A proline lies exposed among the strands of the target, a twin-arginine translocation signal domain-containing protein from Halorussus, offering its nonpolar ring on a face rich in aromatic and acidic side chains. An 81-residue helical minibinder is modelled against this face. All structures and outcomes described here are computed, not measured in the laboratory.

The target sequence is: MSQKDSDVSRRTVLKKGAGAAAVAAGGLAATSGSASAVDYRYLRVQGKGSYHIQLYADDVEVTEYGVELQPVKSYDTTEGTLWDLEGKVDGEINSTPNDYAQFKVYGFDEFGPRTWDDGVEVFYAGDQVSE

The starting binder is: QREKERMLRMVRDFLFLAEERFKENPALGSNPAVVEAYSEVLSAAEALASSSPEEDEEALKEVKQKVWRLNKVNFRAAKAQ

This is the structural model for those sequences.
Amino acid sequence: MSQKDSDVSRRTVLKKGAGAAAVAAGGLAATSGSASAVDYRYLRVQGKGSYHIQLYADDVEVTEYGVELQPVKSYDTTEGTLWDLEGKVDGEINSTPNDYAQFKVYGFDEFGPRTWDDGVEVFYAGDQVSE
Amino acid sequence: QREKERMLRMVRDFLFLAEERFKENPALGSNPAVVEAYSEVLSAAEALASSSPEEDEEALKEVKQKVWRLNKVNFRAAKAQ
């Protein structure tokens, strides 16, 4: 995304890599590798309808696409990397047990604005998320 | 005070994303409900920026509510097209 390119230095890397020379001396691995690299939780979107979710996290990986998933967008901001997830799910179609969406969310910080159709349920780390 | 400053920076991010969506779908930027909701975020953010410590908690809540409303209005307007 063009906004991501305008701030190529990622917030997590930049925040602790602001002294890039100091990070090159080994600080980055201690900061990023111990917490961010292995710490993820599942974001699950299920039911029937469209959704639009924003959240701050170090990284987001798609594991289940649902019926439709718009290209995953991210923006480097002063508050961290802001992810914009938009798609459609349909767990009531007879063709599958469910057409749900699922994401691995690394280094989760906070949800931003989010909304979805009435038939949609959203869970983060097993806990239901409200709009 | 630091919570107020963080919220104001996050609002800037959310408004930036809303404007990016207006570029992708110009009809959103001229939709009266979207324009009104965007203006309400601006007003709430201004109120938070000038709030006294006694008012901060309520002003923070108001900003969040207006941002969430803008997001919902955008979502609905985009689907109506």
């Amino acid at each position: 995304m063009s906004q991501k390119d305008s701030d190529v230095s990622r917030r997590t890397v930049l925040k602790k890599g602001a002294g890039a020379a100091a990070v090159a001396a080994g600080g980055l691995a201690a900061t990023s590798g111990s917490a961010s690299a292995v710490d993820y939780r599942y974001l699950r979107v299920q039911g029937k309808g469209s959704y639009h979710i924003q959240l701050y996290a170090d990284d987001v990986e798609v594991t289940e696409y649902g019926v439709e998933l718009q290209p995953v967008k991210s923006y480097d901001t002063t508050e961290g990397t802001l992810w914009d997830l938009e798609g459609k799910v349909d767990g009531e179609i007879n063709s599958t047990p469910n057409d749900y969406a699922q994401f691995k969310v690394y280094g989760f910080d906070e949800f931003g604005p989010r909304t979805w159709d009435d038939g949609v349920e959203v869970f983060y780390a097993g806990d239901q998320v409200s709009e | 005070q630091r919570e107020k400053e963080r919220m104001l920076r996050m609002v800037r991010d959310f408004l930036f994303l809303a404007e990016e969506r207006f570029k992708e779908n110009p009809a959103l930027g001229s939709n009266p409900a979207v324009v009104e909701a965007y203006s309400e975020v601006l007003s709430a953010a201004e109120a938070l920026a000038s709030s006294s410590p006694e008012e901060d908690e309520e002003a923070l809540k108001e900003v969040k509510q207006k941002v969430w409303r803008l997001n919902k209005v955008n979502f609905r307007a985009a689907k109506a097209q």

That proline, Pro113, meets Phe14 from the binder's first helix and Val67, Trp68 and Asn71 from its fourth. The first helix also crosses the target's Tyr56, Tyr75 and Leu82, while basic binder residues pair with surrounding carboxylates. Each trial makes one change to the current lead, initially this starting design.

The first trial changes the binder's Gln1 to Ser, and the variant's affinity is estimated to be higher than that of the starting design. Neither residue makes steady contact with the target from this terminal loop. Elsewhere, binder Arg12 loses its hydrogen bond to target Thr78, so the contacts do not explain the gain. Ser1 is carried forward.

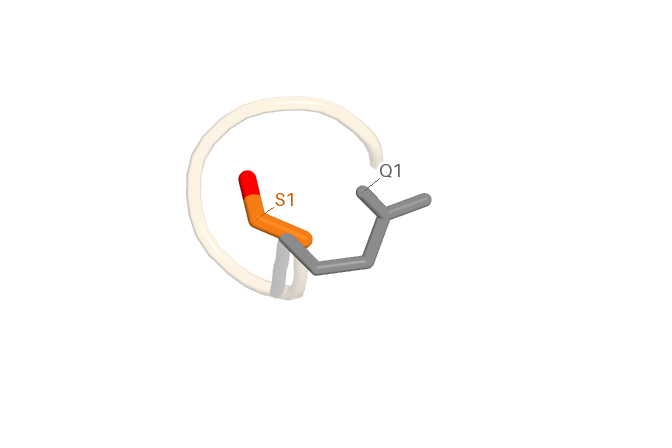
Gln1 to Ser, with the old side chain gray and the new one orange; target residues, blue in close-ups, are too distant to appear. These views use one predicted model apiece and draw its polar contacts as dashes; the discussion ignores those that don't recur across predictions.

If Arg9 to Asn is engineered into the first helix, the target is predicted to find the binder a tighter partner. Arginine forms a salt bridge with Glu79 in a target loop, whereas asparagine stays against that residue through a hydrogen bond. The shorter amide may cost less flexibility to hold in place. Asn9 joins the current lead.

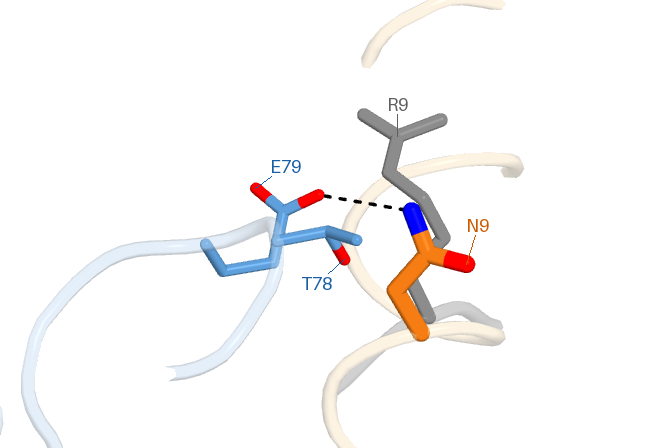
Arg9 to Asn, beside the target's Thr78 and Glu79.

When Leu17 to Trp is applied in the same helix, binding is expected to weaken. Leucine rests against the target's Gln54, Tyr75 and Leu82; tryptophan keeps only Tyr75 of these and reaches Lys73. The indole is probably too bulky for the space leucine occupies, and the change is dropped.

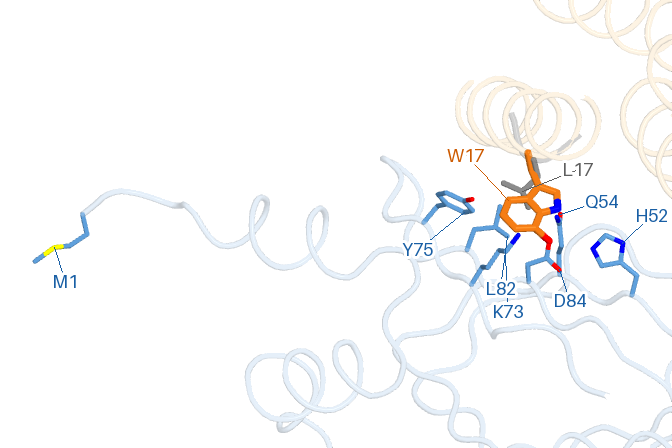
Leu17 to Trp, among the target's Gln54, Lys73, Tyr75 and Leu82.

Against the current lead, the Trp68 to Gln variant ties on predicted affinity. This fourth-helix position trades ring contact with the target's Gly112 and Pro113 for a hydrogen bond to its Arg114 backbone. Binder Asp13 also loses its hydrogen bond to target Tyr56, and binder Leu17 leaves target Gln54. The new bond may offset these losses, but Trp68 stays.

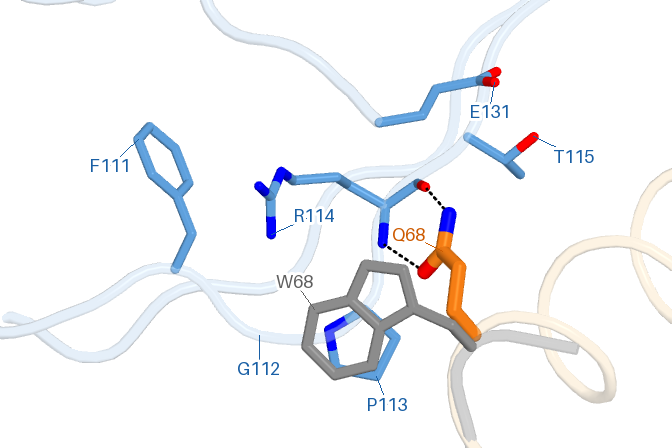
Trp68 to Gln, near the target's Gly112, Pro113 and Arg114.

For Phe14 to Val, in the first helix, the prediction is a large impairment. The phenyl ring spans the target's Tyr56, Leu82, Gly112 and Pro113, while valine reaches only the proline. Binder Met10 also parts from target Glu79, although binder Arg12 regains its bond to target Thr78. Valine probably leaves a largely nonpolar patch underfilled, and Phe14 is retained.

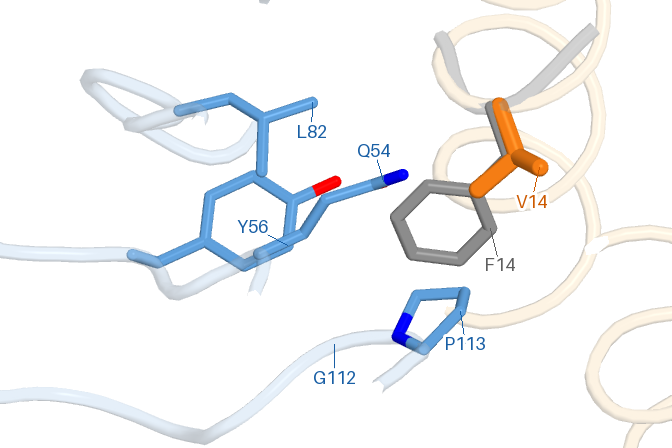
Phe14 to Val, facing the target's Tyr56, Leu82, Gly112 and Pro113.

The Asn9 to His variant's affinity is estimated to be close to that of the current lead. Histidine lies against the target's Glu79 and hydrogen-bonds to it just as asparagine does, suggesting that either donor serves this loop. Asn9 remains.

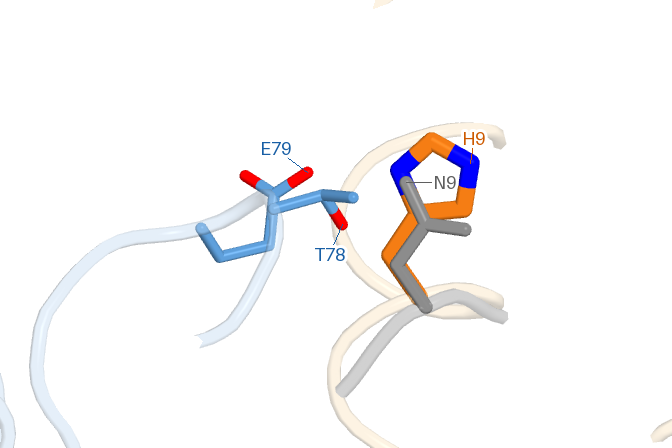
Asn9 to His, beside the target's Thr78 and Glu79.

With Lys72 to Arg built into the fourth helix, the target is expected to find the binder much the same partner. In the current lead, lysine only grazes the target's Thr115 and Glu131, whereas arginine forms a salt bridge with Glu131. A charge pair with the target's last residue may be too mobile to add much. Lys72 is kept.

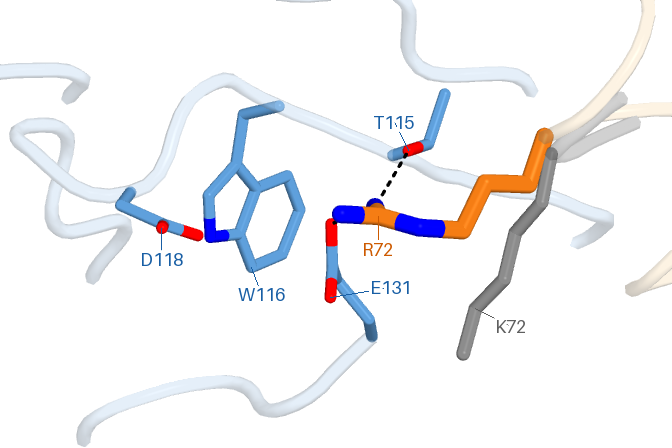
Lys72 to Arg, near the target's Thr115 and Glu131.

When the neighbouring change Asn71 to Glu is applied, modelled binding persists essentially unchanged. Asparagine touches the target's Pro113; glutamate extends this contact to Arg114, Thr115 and His52, hydrogen-bonding to the histidine. Meanwhile, binder Leu17 loses touch with target Gln54. The cost of stripping water from a carboxylate may cancel the added contacts, and the change is not adopted.

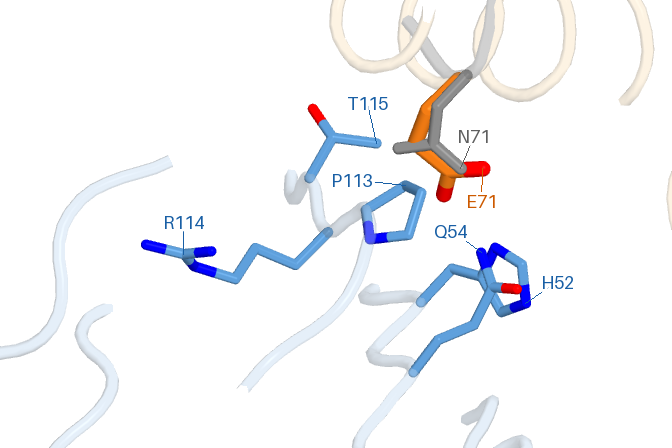
Asn71 to Glu, with the target's His52, Pro113, Arg114 and Thr115.

Set against the current lead, the Phe14 to Gln variant draws level on computed affinity. Of the ring's target partners, glutamine retains only Pro113, but it adds a hydrogen bond to Gln54. Binder Asp13 loses its bond to target Tyr56, and binder Leu17 separates from target Gln54 and Leu82. A satisfied polar group may supply compensation that valine cannot. Phe14 stays in place.

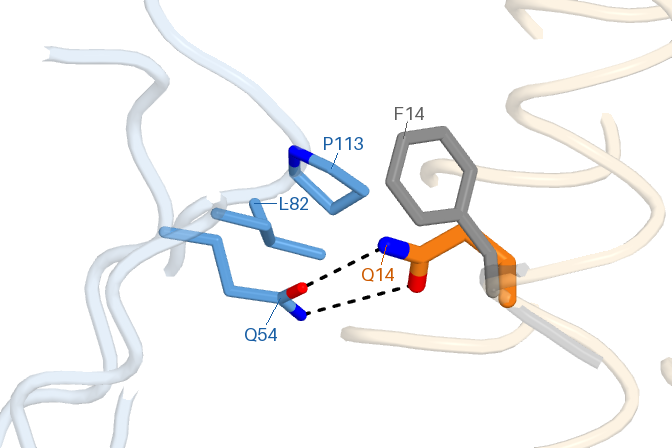
Phe14 to Gln, with the old binder laid onto the new pose beside the target's Gln54, Leu82 and Pro113.

For Leu17 to Val, the prediction is an improvement in binding. Valine keeps contact with the target's Tyr75 and gives up Gln54 and Leu82, so contacts alone do not account for the gain. Tryptophan gives up the same partners, which suggests that size matters: a compact side chain may let the helix settle more comfortably. Val17 is carried forward.

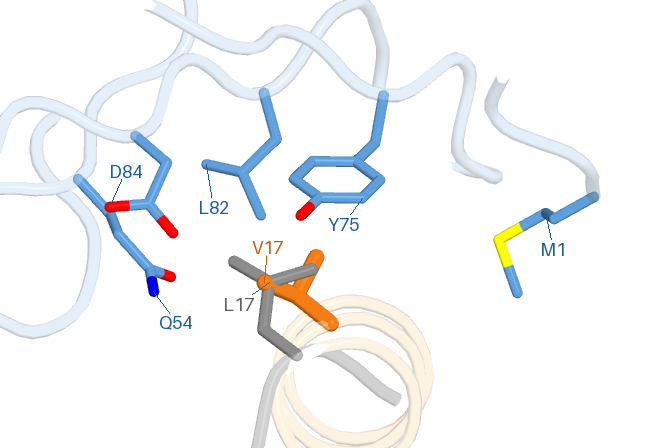
Leu17 to Val, among the target's Gln54, Tyr75 and Leu82.

One helical turn along, the Arg21 to Tyr variant's affinity is estimated to be lower than that of the current lead. Arginine lies against the target's His52 and forms salt bridges with Asp84 and Glu86. Tyrosine still touches His52 and hydrogen-bonds to it and to Glu86, but its rigid ring may fit this polar patch poorly. Arg21 is retained.

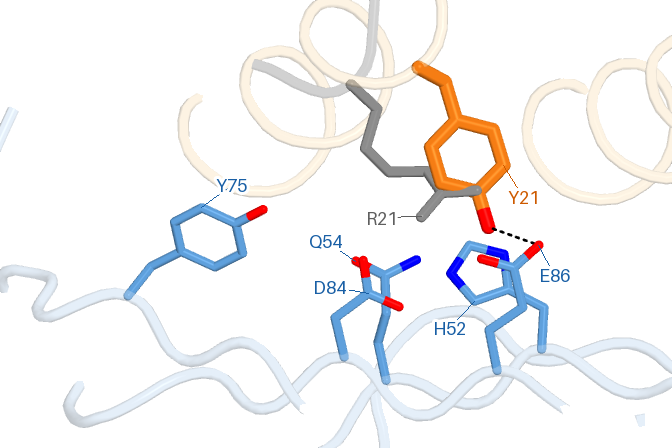
Arg21 to Tyr, facing the target's His52, Asp84 and Glu86.

If Lys72 to Arg is introduced again, now alongside Val17, the target is predicted to find an equivalent partner. Here lysine already hydrogen-bonds to the target's Thr115 and pairs with Glu131, and arginine reproduces both interactions. Either cation appears adequate, and Lys72 remains.

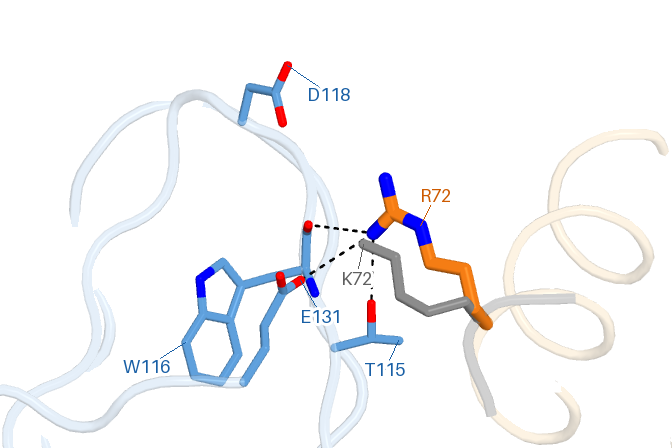
Lys72 to Arg, with the target's Thr115, Trp116, Asp118 and Glu131.

When Arg6 to Lys is applied early in the first helix, binding is expected to hold roughly steady. Arginine forms salt bridges with the target's Glu79 and Asp109, while lysine merely brushes Glu79. These pairings may contribute little, or a nearby positive charge may suffice. The current lead keeps Arg6.

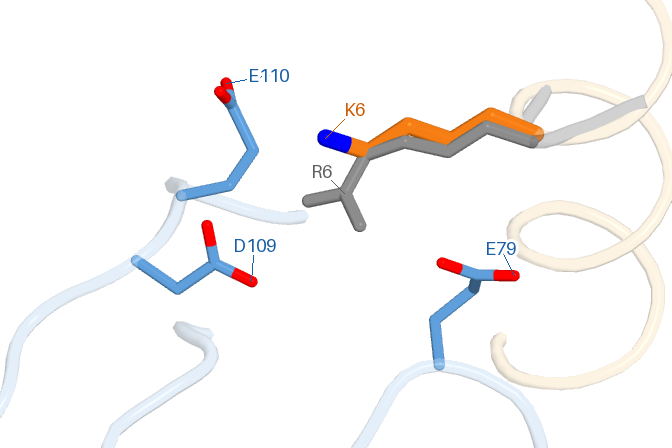
Arg6 to Lys, near the target's Glu79, Asp109 and Glu110.

Against the current lead, the Asp13 to Ser variant loses on predicted affinity. From the first helix, aspartate hydrogen-bonds to the target's Tyr56, Thr77 and Thr78, and to the backbone of Thr78 and Glu79. Serine simply rests against Thr77. A short hydroxyl side chain apparently cannot replace a carboxylate that gathers hydroxyl and backbone donors around it, so Asp13 stays.

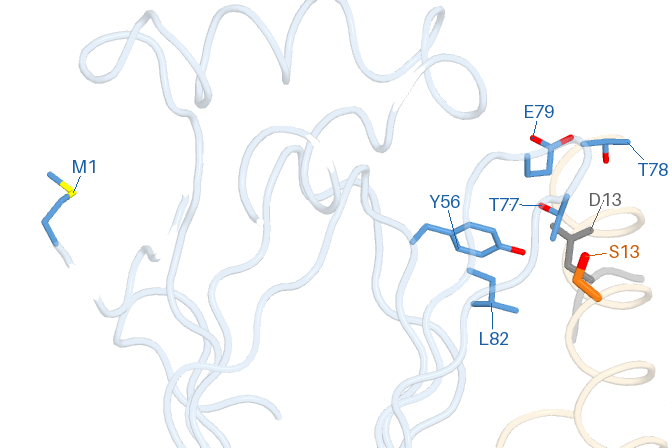
Asp13 to Ser, beside the target's Tyr56, Thr77, Thr78 and Glu79.

For Lys79 to Gln, near the end of the fourth helix, the prediction is little difference in binding. A salt bridge with the target's Asp117 becomes a hydrogen bond to the same residue, suggesting that a neutral donor is enough there. Lys79 is kept.

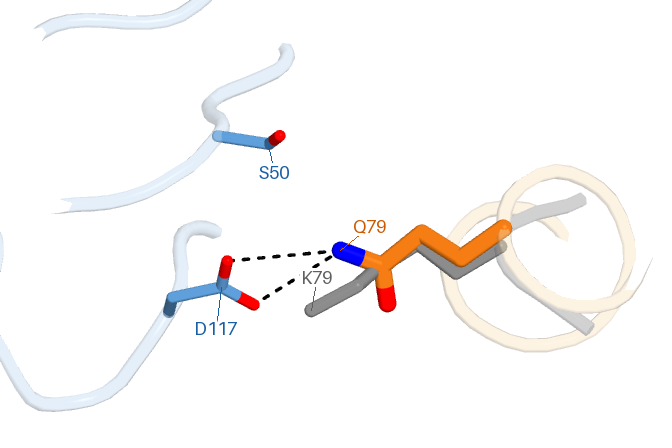
Lys79 to Gln, near the target's Ser50 and Asp117.

The Phe14 to Leu variant's affinity is estimated to be far lower than that of the current lead. Like valine, leucine touches the target's Pro113 but loses Tyr56, Leu82 and Gly112. Hydrophobicity alone seems insufficient, since leucine offers neither the ring's broad surface nor glutamine's hydrogen bond. The change is dropped.

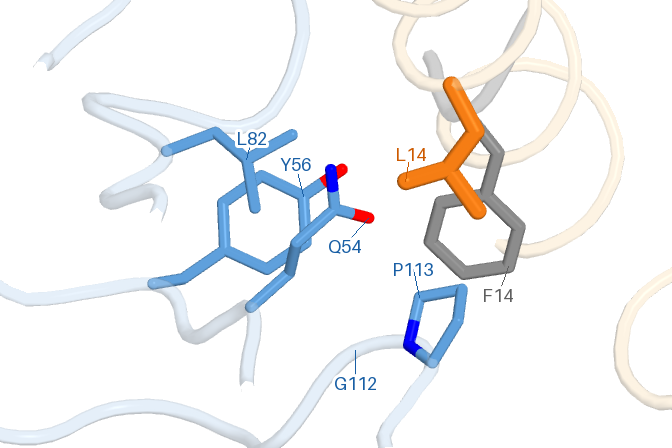
Phe14 to Leu, facing the target's Tyr56, Leu82, Gly112 and Pro113.

If Arg21 to Glu is engineered into the binder, the target is expected to find it about as tight a partner. Glutamate forfeits the salt bridges with the target's Asp84 and Glu86 and scarcely reaches His52. The contacts do not explain this tolerance, but it implies that tyrosine's penalty owes more to shape than to lost charge. Arg21 remains.

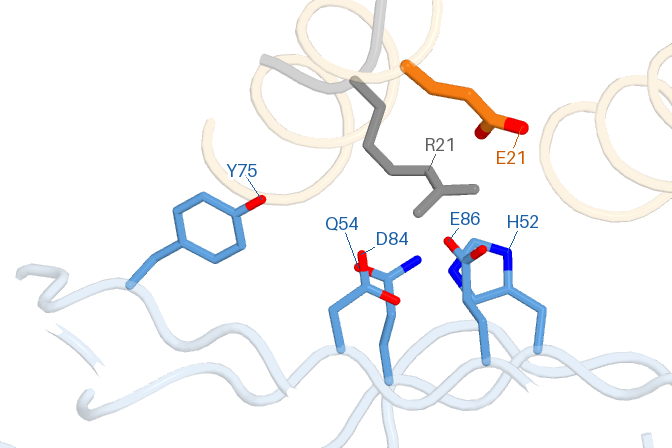
Arg21 to Glu, facing the target's His52, Asp84 and Glu86.

The best design overall combines Gln1 to Ser, Arg9 to Asn and Leu17 to Val. It is predicted to bind far better than the starting design, and its interface is modelled with confidence.

Its sequence is: SREKERMLNMVRDFLFVAEERFKENPALGSNPAVVEAYSEVLSAAEALASSSPEEDEEALKEVKQKVWRLNKVNFRAAKAQ

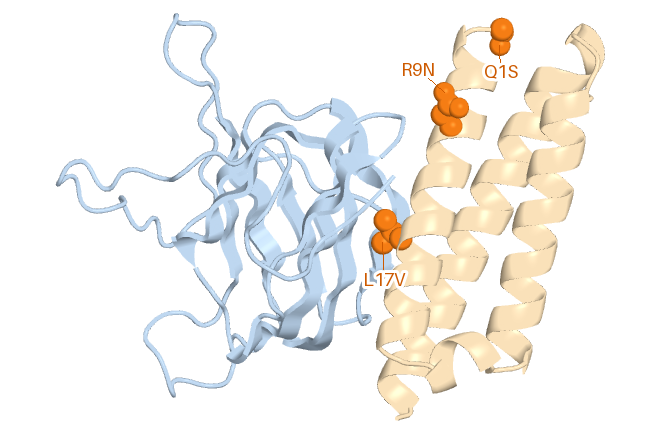
The final complex, with the target pale blue, the binder pale orange and side chains that differ from the start as orange spheres.

The predictions favor a binder anchored by its first helix, with aspartate at position 13 accepting hydrogen bonds around the target's Thr77 and Thr78, and phenylalanine at 14 spanning the target's Tyr56, Leu82 and Pro113. Glutamine is a comparable alternative at 14. Flanking this pair, they favor a modest-sized hydrogen-bond donor at 9 and compact valine at 17; serine at 1 helps for no evident structural reason.

On the fourth helix, the binder's Val67 and Phe75 provide nonpolar contact, though neither is tested. Positions 68, 71, 72 and 79 accept the polar replacements tried, and the salt bridges from 6, 21 and 79 each appear dispensable. What the predictions disfavor is serine at 13, an aliphatic side chain at 14, and a bulky aromatic ring at 17 or 21.